# Fitting a minibinder to a NUMOD-like domain

The surface covered by this binder joins the end of a helix, the face of several strands and some glycine-rich loops. It offers aromatic side chains to lean against and exposed backbone for hydrogen bonds. It belongs to the DNA endonuclease I-HmuI-like NUMOD-like domain-containing protein from unclassified Caudoviricetes.

Target sequence: MAVFIPVIATSIATGQKFAYKSMSEAARLGGFDRSCIFSCIHGQSESHGGFTFTTRAKLRPQKGPTAHHRIADCLNSGMTREETAKHLNISTKTIRSRLPICRRLGLINEGI

Starting binder, 63 residues: SLASPEDVRRMEYVLAHMRAAGLPPETVAYIRRLFERTGDYERAKDEAFRLMDEWYARNYGAQ

Predicted starting complex, target first:
């Protein structure tokens, strides 16, 4: 069994809810796009297929060697540090600590 | 049927989502018939989500 985030899909039109054990299960059984579910849970997108997606689980922070690449991608896409923190479920302190390596490796655009 | 038991179960979830999104019963029936005729879950699911996206955009102004 893989590590899971339970997912609630809620119809915006009717409020009807569908519970899934994970994003992968919501995709497999419910036909939703896993990447779109991820974006909705992390606040990047409002909805997918007329549904919102929420979880009561604490979202995993994006730390370790790949964290600086993910931070850089968000900043390069035009997200603020606060939007990035919300999207990745990490603190702005974590973002600040990773900025030096992002700049050293040339991962972020000039002026960020 | 032409479809596996797993695909039948998956399609029932998709149809339930269409109903929960408020799509007209005839639209839900159209997707069910498409799936029954072809046995092709991925095709019917893709079409269902296209219709749900269009319906939502027309009626509620979101993506």
């Amino acid at each position: 069994m893989a590590v899971f985030i339970p997912v609630i899909a809620t119809s915006i039109a009717t409020g009807q809810k569908f519970a899934y054990k994970s994003m992968s299960e919501a995709a497999r059984l419910g036909g939703f796009d896993r990447s779109c579910i991820f974006s909705c849970i992390h606040g990047q997108s409002e909805s997918h297929g007329g549904f919102t997606f929420t979880t009561r689980a604490k979202l995993r922070p994006q730390k370790g060697p790949t964290a600086h690449h993910r931070i850089a991608d968000c900043l390069n896409s035009g997200m603020t540090r606060e939007e990035t923190a919300k999207h990745l479920n990490i603190s702005t302190k974590t973002i600040r600590s990773r900025l030096p390596i992002c700049r050293r490796l040339g991962l972020i655009n000039e002026g960020i | 049927s032409l479809a596996s038991p797993e695909d039948v179960r998956r399609m029932e979830y998709v149809l339930a989502h269409m109903r929960a999104a408020g799509l007209p019963p005839e639209t839900v029936a159209y997707i069910r018939r498409l799936f029954e005729r072809t046995g092709d879950y991925e095709r019917a699911k893709d079409e269902a989500f296209r219709l749900m996206d269009e319906w939502y955009a027309r009626n509620y102004g979101a993506q």

The binder's first helix runs from the target's R28 and L29, across its Y20 and F18, to its S11 and T14. The third helix covers the loops around target G31, G50 and A13. Each step applies swaps to the baseline, the best design so far. However believable they look, all structures and binding effects here are computed, not measured.

## 1. Positions 20 and 56

Introduced into the starting design, A to N at position 20 and Y to W at position 56 produce a large predicted loss in binding. Binder A20 rests against target Q16 and F18, with backbone hydrogen bonds to target S11 and T14. N20 keeps these partners and adds a hydrogen bond to Q16, while W56, like the tyrosine, touches target I12 and G50.

Elsewhere, binder D53 loses its bond to the target's G49 backbone, and binder Y60 leaves target A13. The larger side chains may unseat the third helix. Neither swap is kept.

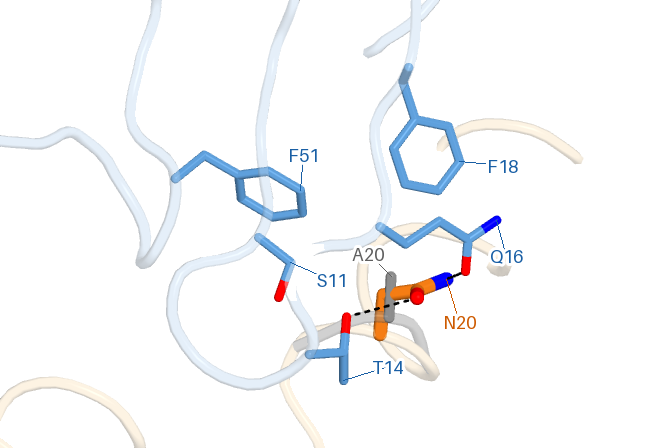
A to N at position 20, with the old side chain gray, the new one orange, and target S11, T14, Q16, F18 and F51 blue. These views use one predicted model apiece and draw its polar contacts as dashes; the text follows the consensus of the predictions, so the two can differ.

## 2. Positions 20 and 60

A to R at position 20 with Y to I at position 60 is predicted to make a much looser binder than the baseline. No reliable bound arrangement emerges. Arginine may not fit the alanine's close quarters, though replacing Y60, which leans on target A13, could also matter. The baseline stands.

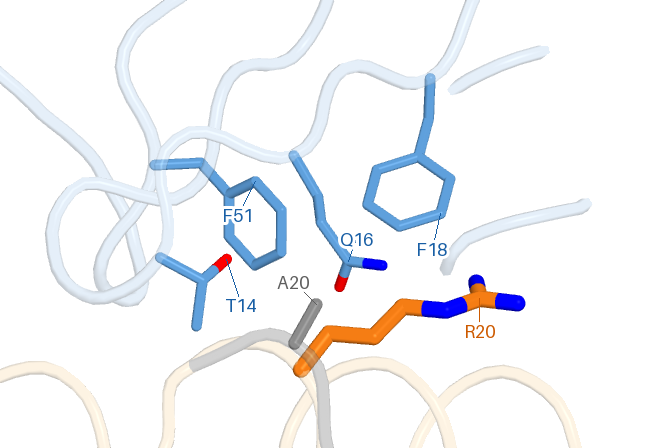
A to R at position 20, beside target T14, Q16, F18 and F51.

## 3. Positions 13, 48 and 56

Modeled here are Y to H at position 13, A to G at position 48 and Y to V at position 56, which appear to leave binding about the same. Binder H13 keeps the tyrosine's contacts with target Y20 and L29 and adds a hydrogen bond to Y20. Position 48 has no lasting contact either way, and V56 retains target G50 but loses I12. Gains and costs may cancel, and the baseline is unchanged.

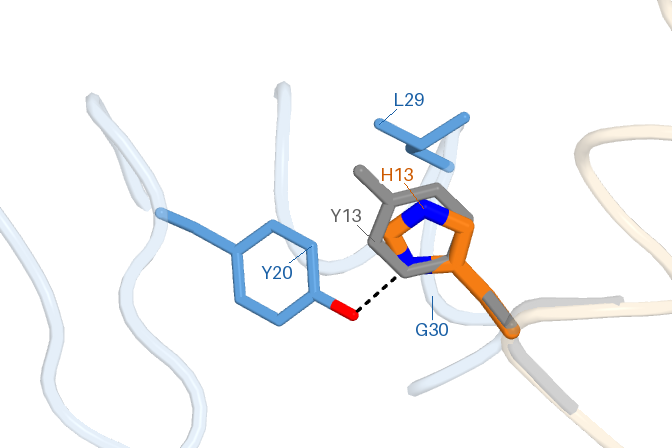
Y to H at position 13, beside target Y20, L29 and G30.

## 4. Positions 6, 9 and 21

Introduced into the baseline, E to D at position 6, R to E at position 9 and A to I at position 21 produce a predicted gain in binding. Binder D6 preserves the salt bridge to target R28. E9 still touches target L29 but removes a positive charge near R28. Where alanine only grazes the surface, I21 settles against target G50 and F51.

Better charge matching and added hydrophobic contact plausibly outweigh the costs: binder R10 now lies near the like-charged R28, binder H17 loses packing against target Y20, and binder D53 loses its hydrogen bond. This design becomes the baseline.

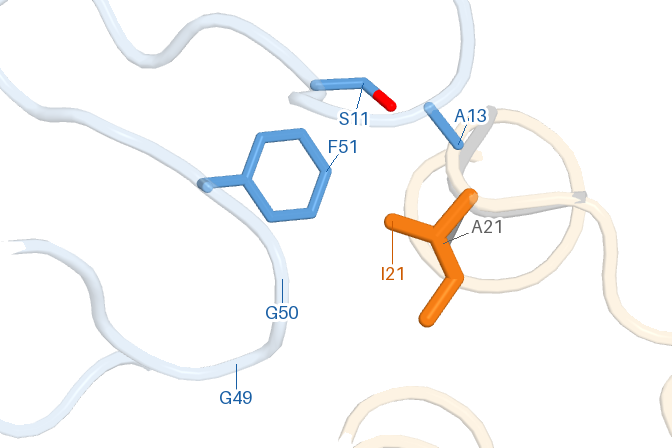
A to I at position 21, beside target S11, A13, G50 and F51.

## 5. Positions 10 and 21

R to L at position 10 with I to A at position 21 is expected to make the binder far looser. The variant cannot be placed with confidence. In the baseline, binder R10 hydrogen-bonds to the target's R28 backbone, which a leucine side chain cannot do, and alanine presumably surrenders the isoleucine's packing. Both swaps are dropped.

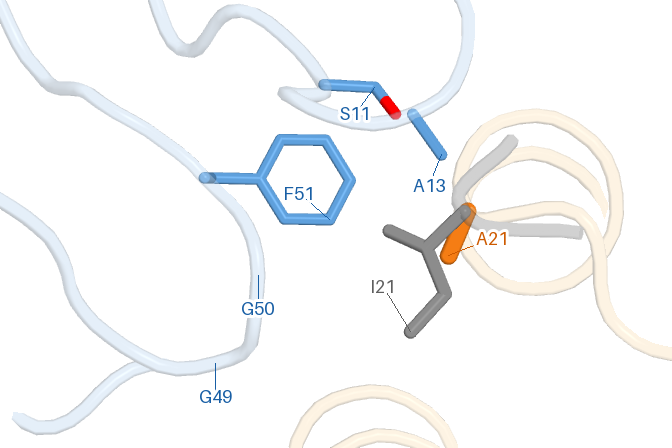
I to A at position 21, beside target S11, A13, G50 and F51.

## 6. Positions 6, 13 and 49

This step models D to K at position 6, Y to W at position 13 and F to Y at position 49, which appear to impair binding severely. The new contacts are uncertain. Lysine could turn attraction to target R28 into repulsion, tryptophan could crowd target Y20, and the new hydroxyl may sit poorly against target G31 and F32. The baseline holds.

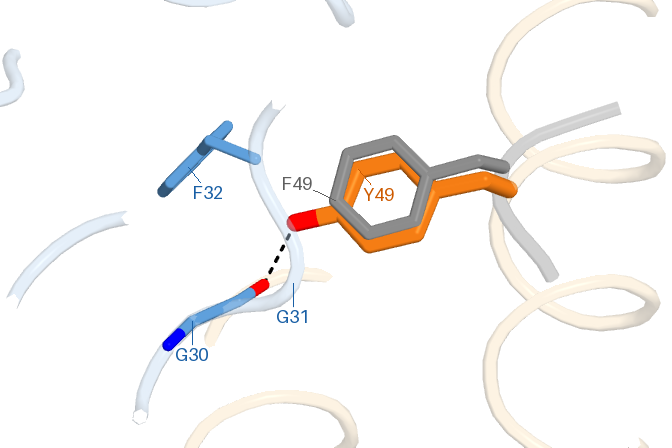
F to Y at position 49, beside target G30, G31 and F32.

## 7. Positions 10 and 60

Placed in the baseline, R to W at position 10 and Y to Q at position 60 produce a steep loss in predicted binding. No dependable complex results. Losing the arginine's hydrogen bond is one possible cause, and disturbing Y60's contact with target A13 is another. Neither swap carries forward.

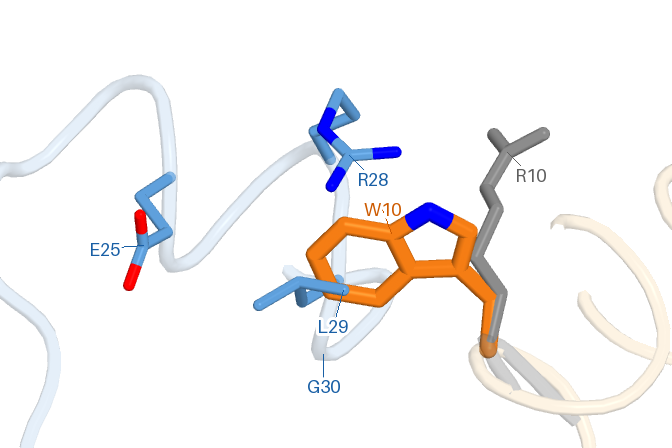
R to W at position 10, overlaid on the baseline pose near target R28, L29 and G30.

## 8. Positions 9 and 20

E to Q at position 9 with A to V at position 20 likely makes a much looser binder, by prediction. Yet Q9 still touches target L29, and V20 keeps the backbone bonds and the packing against target Q16, F18 and F51. The contacts do not explain the loss. The baseline stays.

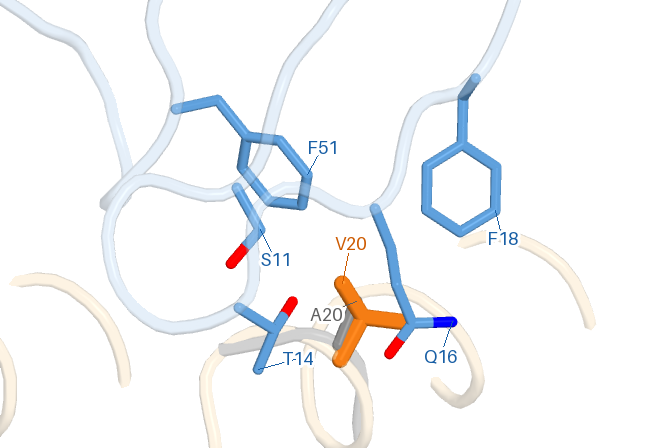
A to V at position 20, beside target S11, T14, Q16, F18 and F51.

## 9. Positions 10, 14 and 41

Modeled together, R to M at position 10, V to A at position 14 and Y to T at position 41 appear to weaken binding greatly. The binder's placement is unresolved. Methionine cannot replace the arginine's hydrogen bond. Binder V14 and Y41 only brush the target, so shrinking them may instead disturb the binder's own fold. All are discarded.

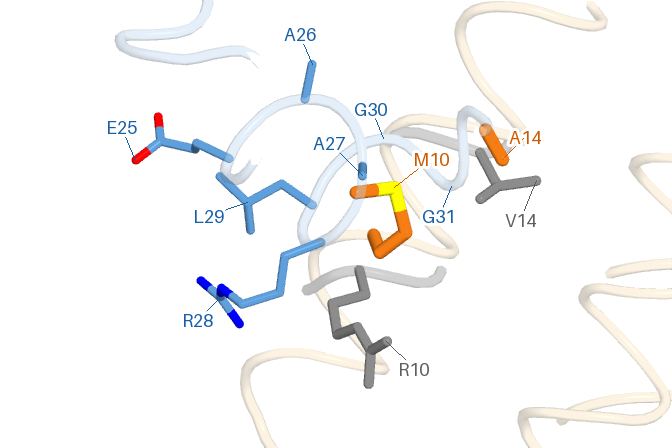
R to M at position 10 and V to A at position 14, overlaid on the baseline pose near target E25 through G31.

## 10. Positions 6 and 13

Introduced into the baseline, D to E at position 6 and Y to H at position 13 produce a gain in computed binding. The restored E6 makes no stable contact here, so the salt bridge to target R28 lapses. H13 again adds a hydrogen bond to target Y20 while keeping its packing. Binder H17 regains its packing against Y20, and binder R10's charge is no longer close to R28.

The histidine is a tempting explanation, but it brings no net gain with different companions in step 3. Both swaps enter the baseline.

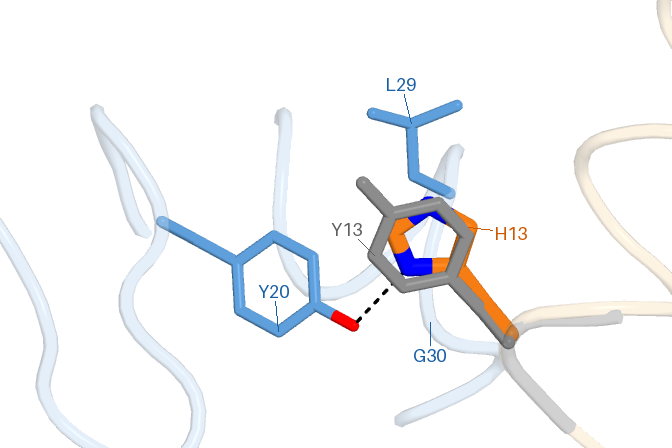
Y to H at position 13, with target Y20, L29 and G30.

## 11. Positions 20 and 41

A to S at position 20 with Y to W at position 41 is predicted to loosen binding sharply. S20 keeps the alanine's contacts and W41 comes to rest on target G31, but binder F49 loses touch with target H48. Tryptophan may displace F49, although these modest shifts hardly account for so large a drop. The baseline remains.

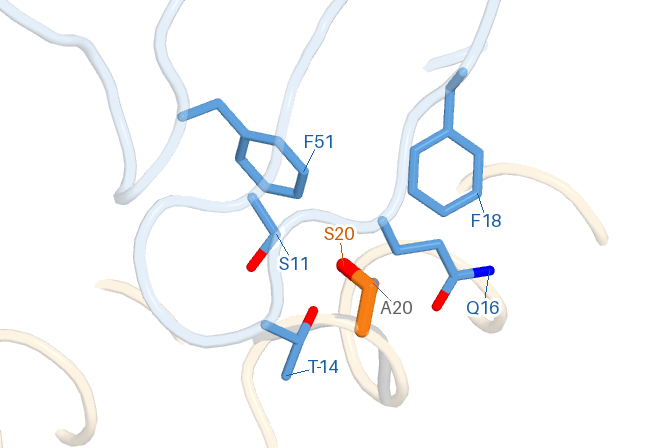
A to S at position 20, beside target S11, T14, Q16, F18 and F51.

## 12. Positions 20, 52 and 56

This model combines A to K at position 20, M to H at position 52 and Y to F at position 56, and binding appears badly impaired. No trustworthy arrangement is found. Binder M52 is marginal to the interface and F56 retains a ring, so a long, charged lysine against the target's strands is the likeliest culprit. Nothing is kept.

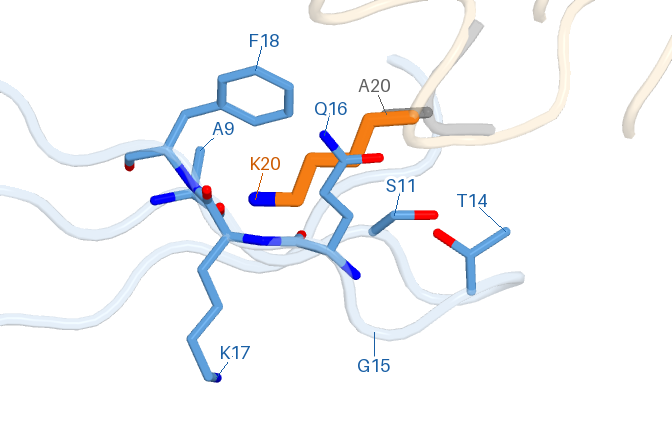
A to K at position 20, overlaid on the baseline pose near target S11, T14, Q16 and F18.

## 13. Positions 20, 45 and 49

Added to the baseline, A to L at position 20, K to E at position 45 and F to Y at position 49 produce a large predicted loss in binding. The new geometry is unclear. Leucine may crowd the strands, while the other swaps alter both K45's contact with target G31 and the ring covering target G31, F32 and H48. The baseline is retained.

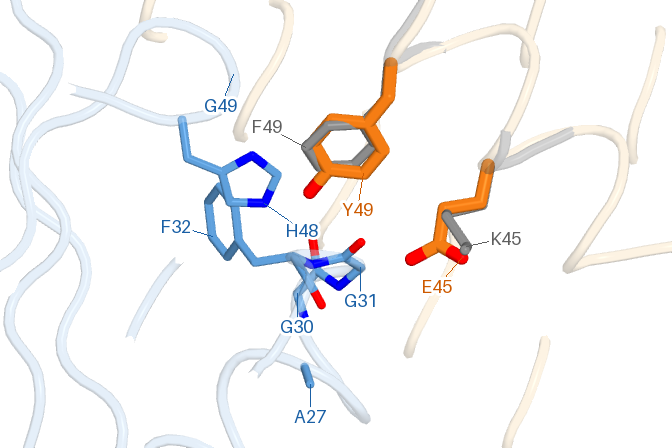
F to Y at position 49 and K to E at position 45, overlaid on the baseline pose near target G31, F32 and H48.

## 14. Positions 56 and 60

Y to A at position 56 with Y to R at position 60 is predicted to make a tighter binder than the baseline. The tyrosines lie against target I12, G50 and A13, whereas A56 only skims G50 and R60 has no consistent partner. Lost contacts do not explain a gain, though shedding bulky rings might let the rest of the helix seat better. This becomes the baseline.

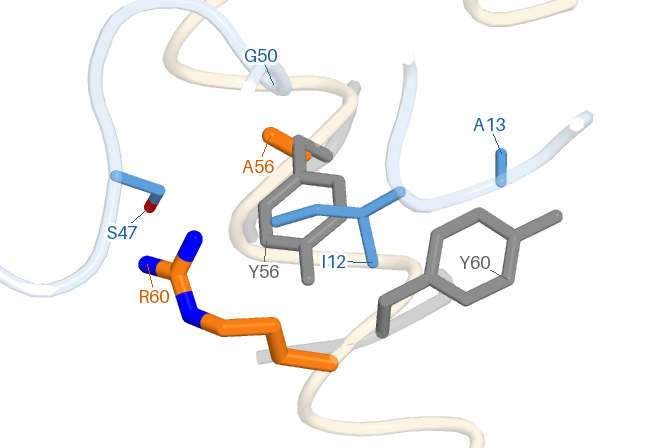
Y to A at position 56 and Y to R at position 60, with target I12, A13, S47 and G50.

## 15. Positions 20, 45 and 56

Modeled in this case are A to R at position 20, K to A at position 45 and A to E at position 56, which appear to impair binding greatly. As in step 2, a design carrying R20 finds no convincing fit. Removing K45's reach to target G31, or adding charge near target G50, may contribute. The swaps are set aside.

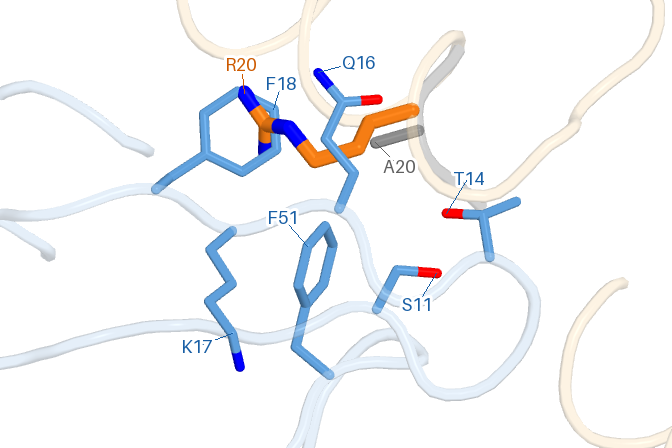
A to R at position 20, overlaid on the baseline pose near target S11, T14, Q16, F18 and F51.

## 16. Positions 20 and 21

Introduced together, A to D at position 20 and I to M at position 21 produce a heavy loss in predicted binding. The complex is too uncertain to read. Aspartate would bring charge against target F18 and F51, and flexible methionine may pack less firmly than isoleucine. The baseline stands.

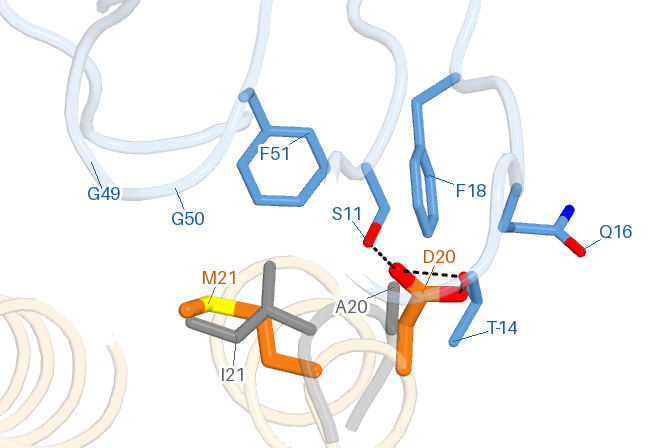
A to D at position 20 and I to M at position 21, beside target Q16, F18, G50 and F51.

## 17. Positions 10 and 45

R to L at position 10 with K to L at position 45 is expected to make a far looser binder. No clear binding mode emerges. The leucines probably forfeit the bond to the target's R28 backbone and alter the contact with target G31. Neither is adopted.

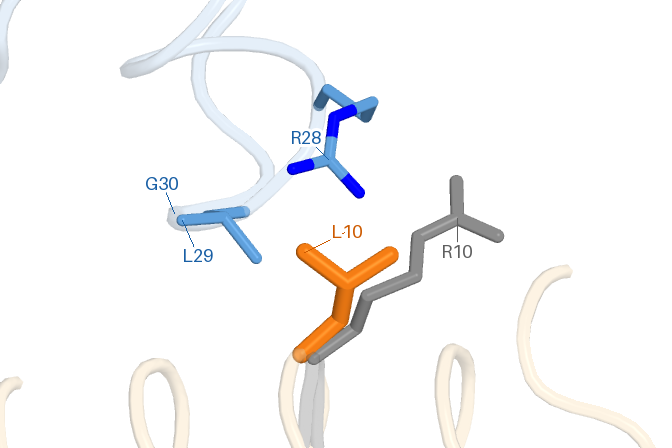
R to L at position 10, overlaid on the baseline pose near target R28, L29 and G30.

## The resulting design and the target's preferences

The best design comes from step 14 and is predicted to bind far better than the start. It carries R to E at position 9, Y to H at position 13, A to I at position 21, Y to A at position 56 and Y to R at position 60. Its confidently modeled interface again shows binder E6 paired with target R28 and binder D53 bonded to the target's G49 backbone, contacts that come and go between models.

Final sequence: SLASPEDVERMEHVLAHMRAIGLPPETVAYIRRLFERTGDYERAKDEAFRLMDEWAARNRGAQ

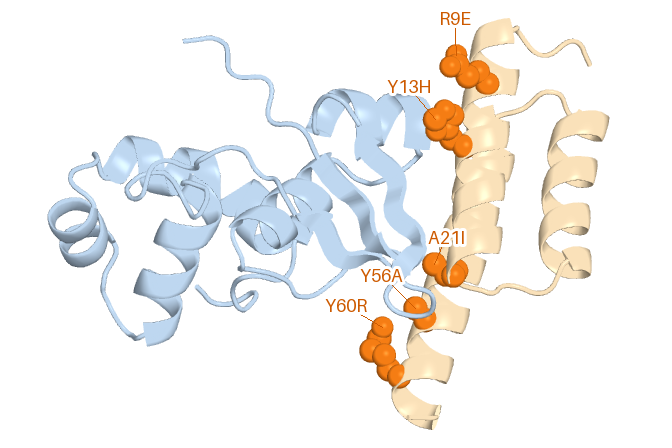
The whole final complex, with the target pale blue, the binder pale orange and side chains that differ from the start as orange spheres.

No swap is tested alone, so each preference is an inference. The predictions favor an interface carried mainly by the binder's first helix. Alanine suits position 20, where the backbone approaches target S11 and T14; every design replacing it fares far worse, even with serine. Arginine suits position 10, where it can bond to target backbone. Binder H17, never varied, sits centrally among the target's aromatic rings. Around these, the favored design has a hydrogen-bonding histidine at 13, a branched hydrophobic side chain at 21, and acidic residues at 6 and 9 near target R28.

On the binder's third helix, the predictions favor keeping K45 and F49 against the target's G31 loop, while aromatic rings at 56 and 60 are dispensable. They most consistently disfavor added bulk or polarity at position 20 and hydrophobic replacements at position 10.